# Side chains at a nanobody's interface with a flavodoxin-like protein

The target is a flavodoxin-like domain-containing protein from the Asgard group: MKVAVVYESTRGRTKAMAEAIYESVISTGAECVIFDAREFPGIDDICALALGSSTRMKRTLPMVKRLLSELPALNGLPAAAFGSYGWSGEAPDEIADRLKDLGASLIEGKPIKAKDYPSDSILDECRALGTKLASRCQ

The starting binder is a 117-residue nanobody: QWQLVESGGGLVQAGGSLRLSCTASGFTFTDYMYGWYRQTAGNEREWVAFIFRDSGTTYADSVKGRFTISRDNAKNTVYLQMNSLKPEDTAVYYCAAFSLETRKFSWGQGTPVTVSS

Here is the predicted structure of the unmutated complex.
């Protein structure tokens, strides 16, 4: 079973966060896959999910919004939300709320958010999230 | 040909310190990320610490606050400073390099560490 990192990004900023999570997971020896939300095949054979979106017009981007509408019940699946923003960062909060409604077990108390390009400190938070997600896959 | 050579292992009393070194050759040192892993007999290797290309670091919970990973790009060397050592830290310690291009680890030969009571 593997950790899945899934994101939708317009300017590569949320993608940079997703890559930090991915790199951290694999650094522990755990299996990890990373997908643009348009290409994500589904939650079969995953043990944890990180789902990220940039915020545009105060909302989650369309492909992650569609993915959330199509996900089955998550039944305690460890999960977390993340994303970048330029003006306001509603998308990661929307993602976390929806994952919780689907029955996921949220790993973090709050989503990881980056204003503009993620700082070193935000990338360190993404890496810490990666190690937590990996621990749920053994 | 690339190579990773660990050194600095040995026998130490509980509560003591050791510094492990890993010298890399045969590839551009700054293009890689590095980690320390350890293995006891009959078990899989476990991650200990990792250092990213931007020098960010992550640590296994069992070593946080006691171990520090660092890199010296001028000497092509990665270090693991191990303080407040416990008998459960006894293992063979391996240095590894990770390539984002190939998504593969390259491993050193290992250096044994024994922590006695």
């Amino acid at each position: 079973m593997k950790v899945a990192v899934v994101y939708e990004s317009t300017r590569g900023r949320t993608k940079a966060m997703a890559e930090a999570i991915y790199e951290s997971v694999i650094s522990t020896g755990a299996e990890c896959v990373i997908f643009d939300a348009r290409e994500f095949p589904g939650i079969d054979d995953i043990c944890a999910l990180a789902l990220g979106s940039s915020t545009r017009m105060k909302r989650t981007l369309p492909m992650v919004k569609r993915l959330l509408s199509e996900l089955p019940a998550l039944n305690g699946l460890p999960a977390a939300a993340f994303g970048s923003y330029g003006w306001s960062g509603e998308a990661p909060d929307e993602i976390a709320d929806r994952l919780k409604d689907l029955g996921a077990s949220l790993i973090e108390g709050k989503p990881i958010k980056a204003k503009d390009y993620p700082s070193d400190s935000i990338l360190d938070e993404c890496r810490a999230l990666g190690t937590k997600l990996a621990s749920r896959c053994q | 040909q690339w190579q990773l050579v660990e050194s600095g292992g040995g026998l130490v009393q509980a509560g003591g310190s050791l510094r492990l070194s890993c010298t890399a050759s045969g590839f551009t040192f700054t293009d890689y990320m590095y980690g320390w892993y350890r293995q006891t007999a009959g078990n899989e290797r476990e991650w200990v610490a990792f250092i990213f290309r931007d020098s960010g670091t992550t640590y296994a919970d069992s070593v946080k606050g006691r171990f520090t990973i660092s890199r010296d790009n001028a000497k092509n060397t990665v270090y693991l400073q191990m303080n407040s050592l416990k008998p459960e830290d006894t293992a063979v310690y391996y240095c590894a390099a990770f390539s984002l291009e190939t998504r593969k680890f390259s491993w050193g030969q290992g250096t044994p560490v024994t922590v006695s009571s």

The site is mostly helical, spanning target residues E19 to T28 and D120 to T131, with I34 on a strand. Numbering is sequential along each chain, without an antibody scheme. All structures and outcomes here are computed, and none has been tested by experiment. Each mutant is built from and compared with the template, the best design so far, and every replacement is in the binder.

## 1. F50->T and F52->D

Which binds more strongly, the template or a mutant with F50->T and F52->D in CDR2? The template, by a wide predicted margin. Its F50 rests on target S27, and its F52 covers target E23, S24 and R127. With both rings replaced by small polar groups, the mutant cannot be placed reliably.

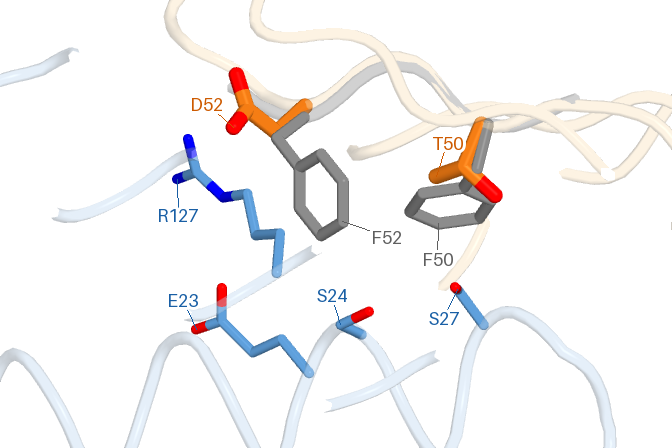
F52->D and F50->T overlaid on the template's pose, with old side chains gray, new ones orange, and target E23, S24, S27 and R127 blue. Throughout, dashed lines are the polar contacts of just the one model drawn; only those that persist from model to model count as bonds in the text.

## 2. F50->Y and D54->Y

Is binding lower or higher after F50->Y and D54->Y in CDR2? Far lower, as modelled. Binder D54 sits near the like-charged target D120 but forms a salt bridge with target R127. Tyrosine gives up that charge, while Y50 adds bulk near target S27. Either might hurt, and no dependable pose emerges.

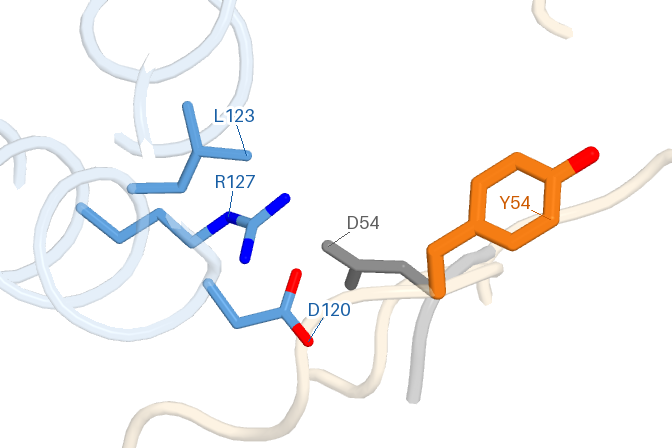
D54->Y overlaid on the template's pose, beside target D120, L123 and R127.

## 3. T58->I and F105->M

How would binding shift with T58->I in CDR2 and F105->M in CDR3? It is expected to weaken sharply. Isoleucine keeps threonine's contacts with target R127 and T131 but lacks its hydroxyl. Methionine loses the ring's light touch on target I26 and S27. These modest differences hardly explain so large a drop.

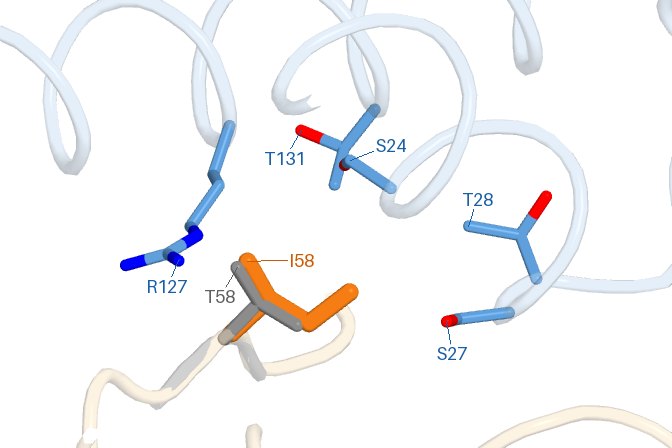
T58->I beside target S27, T28, R127 and T131.

## 4. F50->V and F52->K

What happens to predicted affinity with F50->V and F52->K? It falls steeply. The rings lying against target E23, S24, S27 and R127 are gone, and the binder's position becomes uncertain. Lysine could in principle pair with E23, but it brings positive charge near R127 and offers no flat face.

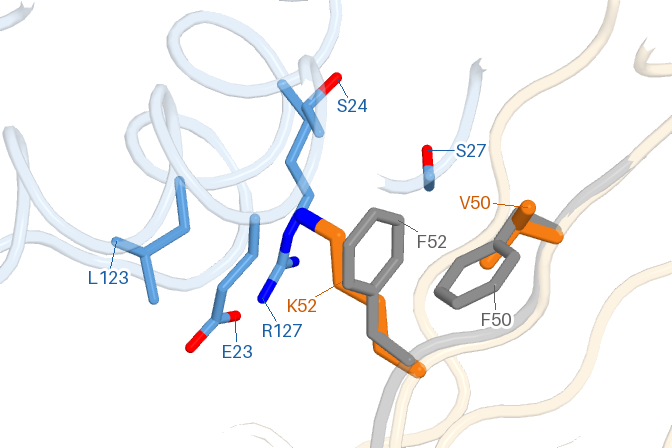
F52->K and F50->V overlaid on the template's pose, near target E23, S24, S27 and R127.

## 5. F105->Q

Is binding diminished by F105->Q alone? Yes, greatly, according to the prediction. This CDR3 phenylalanine only grazes target I26 and S27, yet with glutamine no convincing complex forms. A nonpolar partner for I26 may matter more than the light contact suggests.

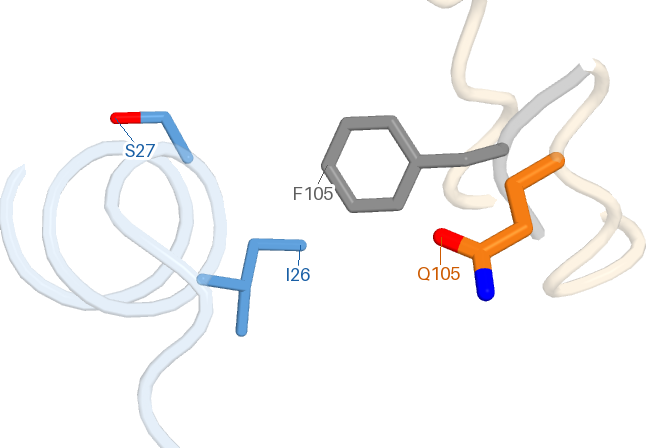
F105->Q beside target I26 and S27.

## 6. F105->W

Which holds the target more tightly, the F105->W mutant or the template? The template is predicted to. Tryptophan makes fuller contact with target I26, but binder T58 loses its contact with target R127. Perhaps the larger ring shifts the binder, gaining locally at a cost elsewhere.

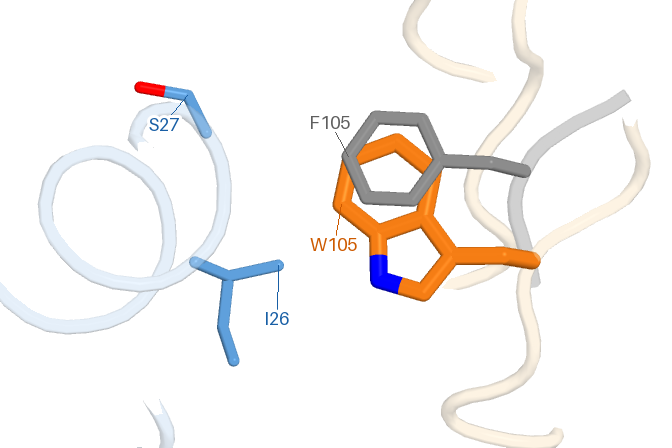
F105->W beside target I26 and S27.

## 7. G56->E and R103->W

Is binding higher or lower after G56->E in CDR2 and R103->W in CDR3? Computed binding is much lower. In the template, G56 brushes target D124 and R127, and R103 brushes target Y22. An acid near D124 or a bulky ring near Y22 could be responsible, but there is no trustworthy pose to consult.

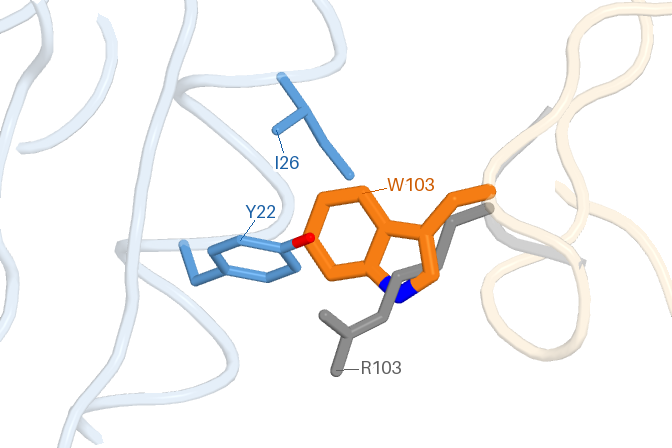
R103->W overlaid on the template's pose, near target Y22 and I26.

## 8. R103->K

How would binding respond to R103->K? It is predicted to strengthen, and this mutant becomes the template. Lysine keeps the positive charge and settles against target Y22, which arginine only skims. Its slimmer tip may be easier to accommodate beside the ring.

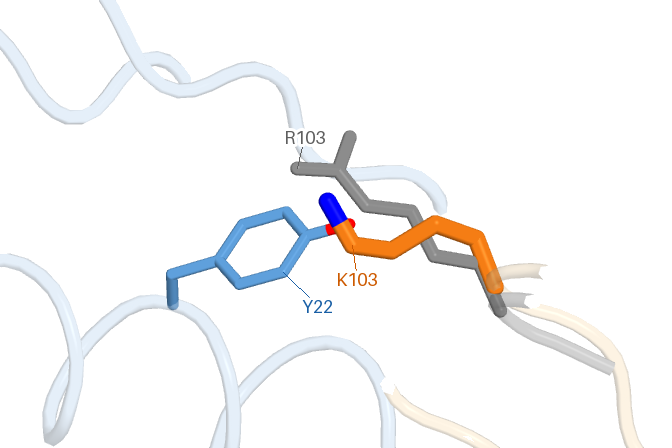
R103->K beside target Y22.

## 9. M33->Q and T58->Y

How does predicted affinity change with M33->Q in CDR1 and T58->Y in CDR2? It drops heavily. Binder M33 lies against target E23, and T58 against target R127 and T131. Added polarity at 33 or added bulk at 58 could spoil that fit, though the mutant's placement is too uncertain to say which.

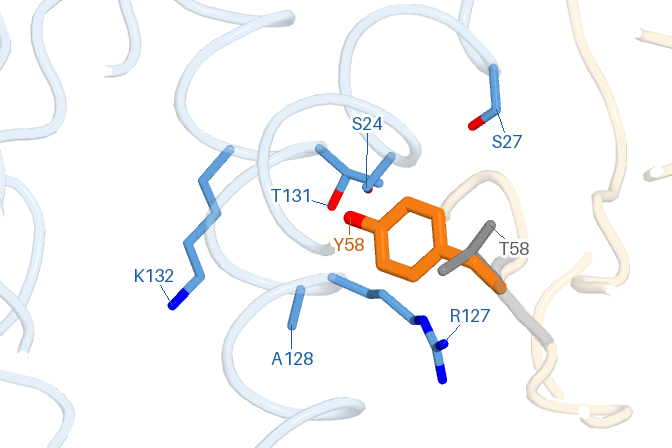
T58->Y overlaid on the template's pose, near target S24, S27, R127 and T131.

## 10. F52->D

Does F52->D by itself diminish binding? Yes, the modelled loss is severe. The ring spanning target E23, S24 and R127 disappears, and no credible pose remains. This single replacement shows that position 52 matters: aspartate is probably too short to reach across both helices, and target E23 may repel it.

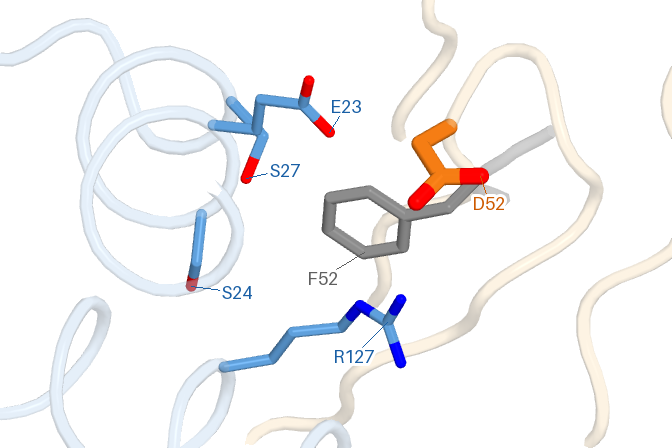
F52->D beside target E23, S24, S27 and R127.

## 11. F50->A and K104->E

Which binds more strongly, the template or a mutant with F50->A in CDR2 and K104->E in CDR3? The mutant is predicted to, and it becomes the template. Alanine scarcely reaches target S27, and neither residue at 104 holds a steady target contact. The gains lie elsewhere: binder M33 meets target S27, binder L100 meets target E19, and binder R53 forms a salt bridge with target E23. Removing the ring may let the surfaces settle together, although neither replacement is tested alone.

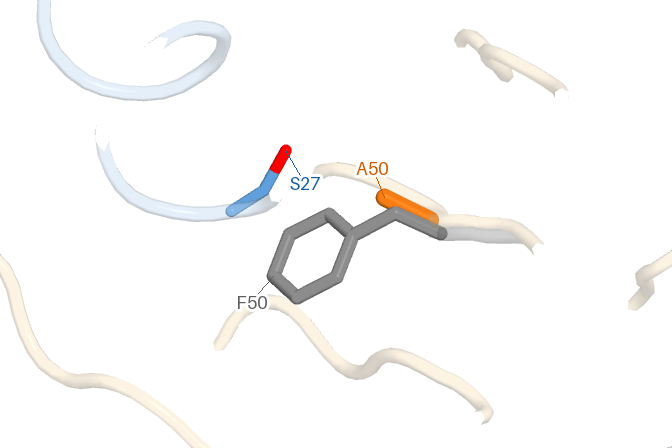
F50->A beside target S27.

## 12. M33->S and S99->D

Is binding lower or higher after M33->S in CDR1 and S99->D in CDR3? Lower, by prediction. Serine loses methionine's contacts with target E23 and S27, while position 99 has no lasting contact either way. Binder F98 and L100 gain some packing, but binder W47 leaves S27, the R53 salt bridge breaks, and binder D54 trades an acidic neighbor, target D120, for E23. Lost reach at 33 is a plausible cause, though the new charge at 99 may contribute.

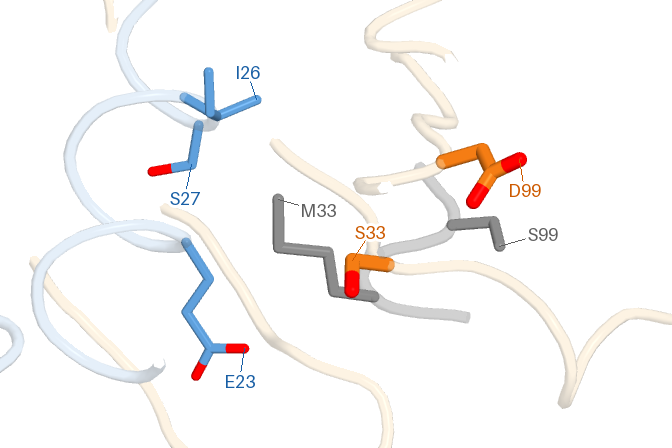
M33->S and S99->D with target E23, I26 and S27.

## 13. T58->M and F98->I

How would binding shift with T58->M in CDR2 and F98->I in CDR3? It is expected to weaken. Methionine keeps target R127 and T131 and also reaches S24. Isoleucine touches target S27 instead of the hydrophobic I26. Meanwhile binder L100 loses target E19 and Y22, and binder W47 loses S27, so the lost packing may outweigh the gain.

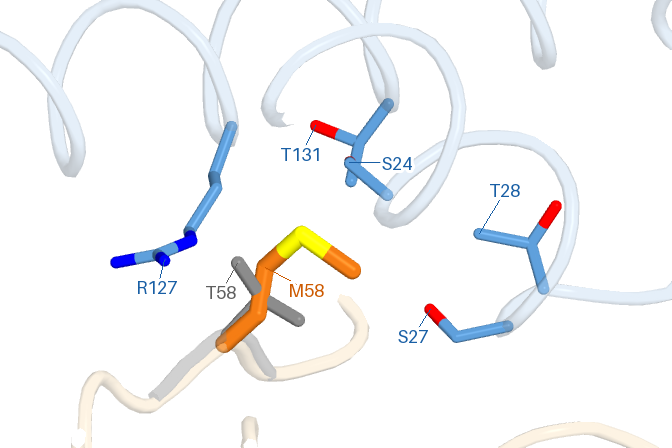
T58->M beside target S24, R127 and T131.

## 14. F52->Y and E104->K

What do F52->Y in CDR2 and E104->K in CDR3 do to predicted affinity? It rises, and this mutant becomes the template. Tyrosine preserves the ring's contacts with target E23, S24 and R127, and turns simple packing against target S27 into a hydrogen bond. The restored K104 makes no consistent contact. The hydrogen bond is the likelier explanation, but an effect of charge cannot be excluded.

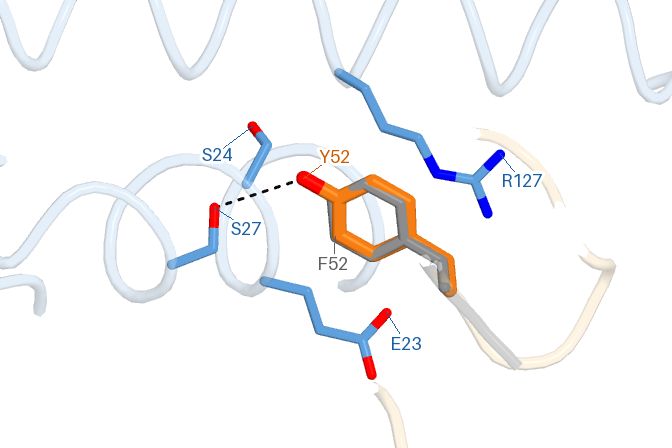
F52->Y beside target E23, S24, S27 and R127.

## 15. T58->N and K103->R

Is binding diminished with T58->N in CDR2 and K103->R in CDR3? Yes, predicted binding declines, and the template stays. Asparagine hydrogen-bonds to target T131 but gives up threonine's packing against R127 and T131. Arginine rests on target Y22, whereas this template's lysine only grazes Y22 and I34. Closer contact with Y22 therefore does not reliably signal a better design.

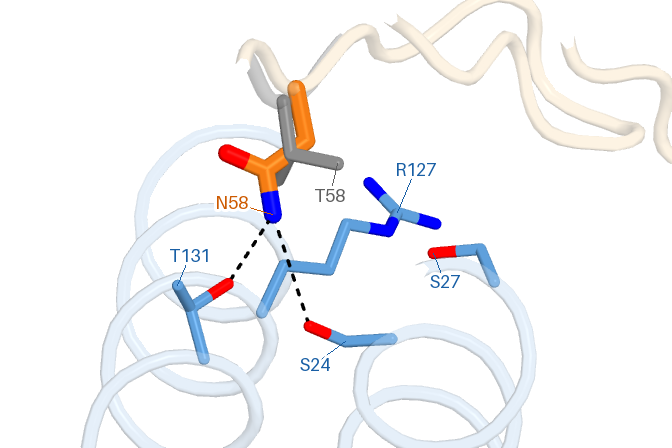
T58->N beside target S24, S27, R127 and T131.

## What the target asks of a binder

The best design is mutant 14, which carries F50->A, F52->Y and R103->K: QWQLVESGGGLVQAGGSLRLSCTASGFTFTDYMYGWYRQTAGNEREWVAAIYRDSGTTYADSVKGRFTISRDNAKNTVYLQMNSLKPEDTAVYYCAAFSLETKKFSWGQGTPVTVSS

Its interface is modelled with confidence, and its predicted binding is far better than the starting binder's.

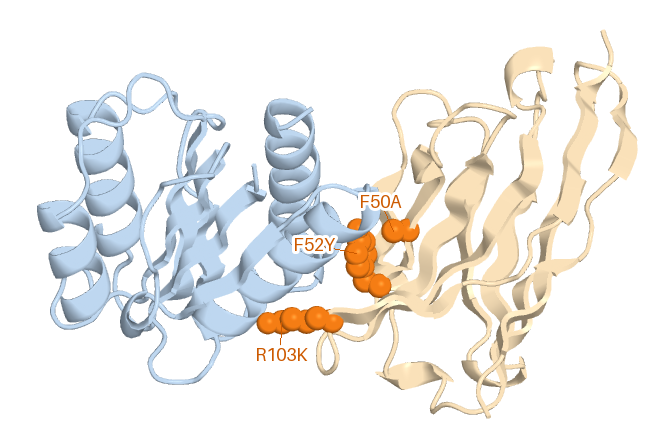
The final complex, with the target pale blue, the binder pale orange, and side chains that differ from the start as orange spheres.

The predictions favor broad nonpolar and aromatic cover of the target helix from E19 to T28, supplied by binder M33, W47, F98, L100 and F105. Binder position 52 does best with a ring spanning both helices, and tyrosine there also hydrogen-bonds to target S27, whose backbone is held by binder framework residue Y37. Complementary charges flank this patch, with binder R53 pairing with target E23 and binder D54 with target R127. The favored binder also has a small alanine at 50, a compact threonine at 58 and lysine at 103.

The clearest things to avoid in the binder, each predicted from a single replacement, are aspartate at 52 and glutamine or tryptophan at 105. Paired replacements argue more tentatively against polar residues at 33, lysine at 52, and giving up D54, T58 or F98. A new contact appears worth having only if the rest of the interface stays in place.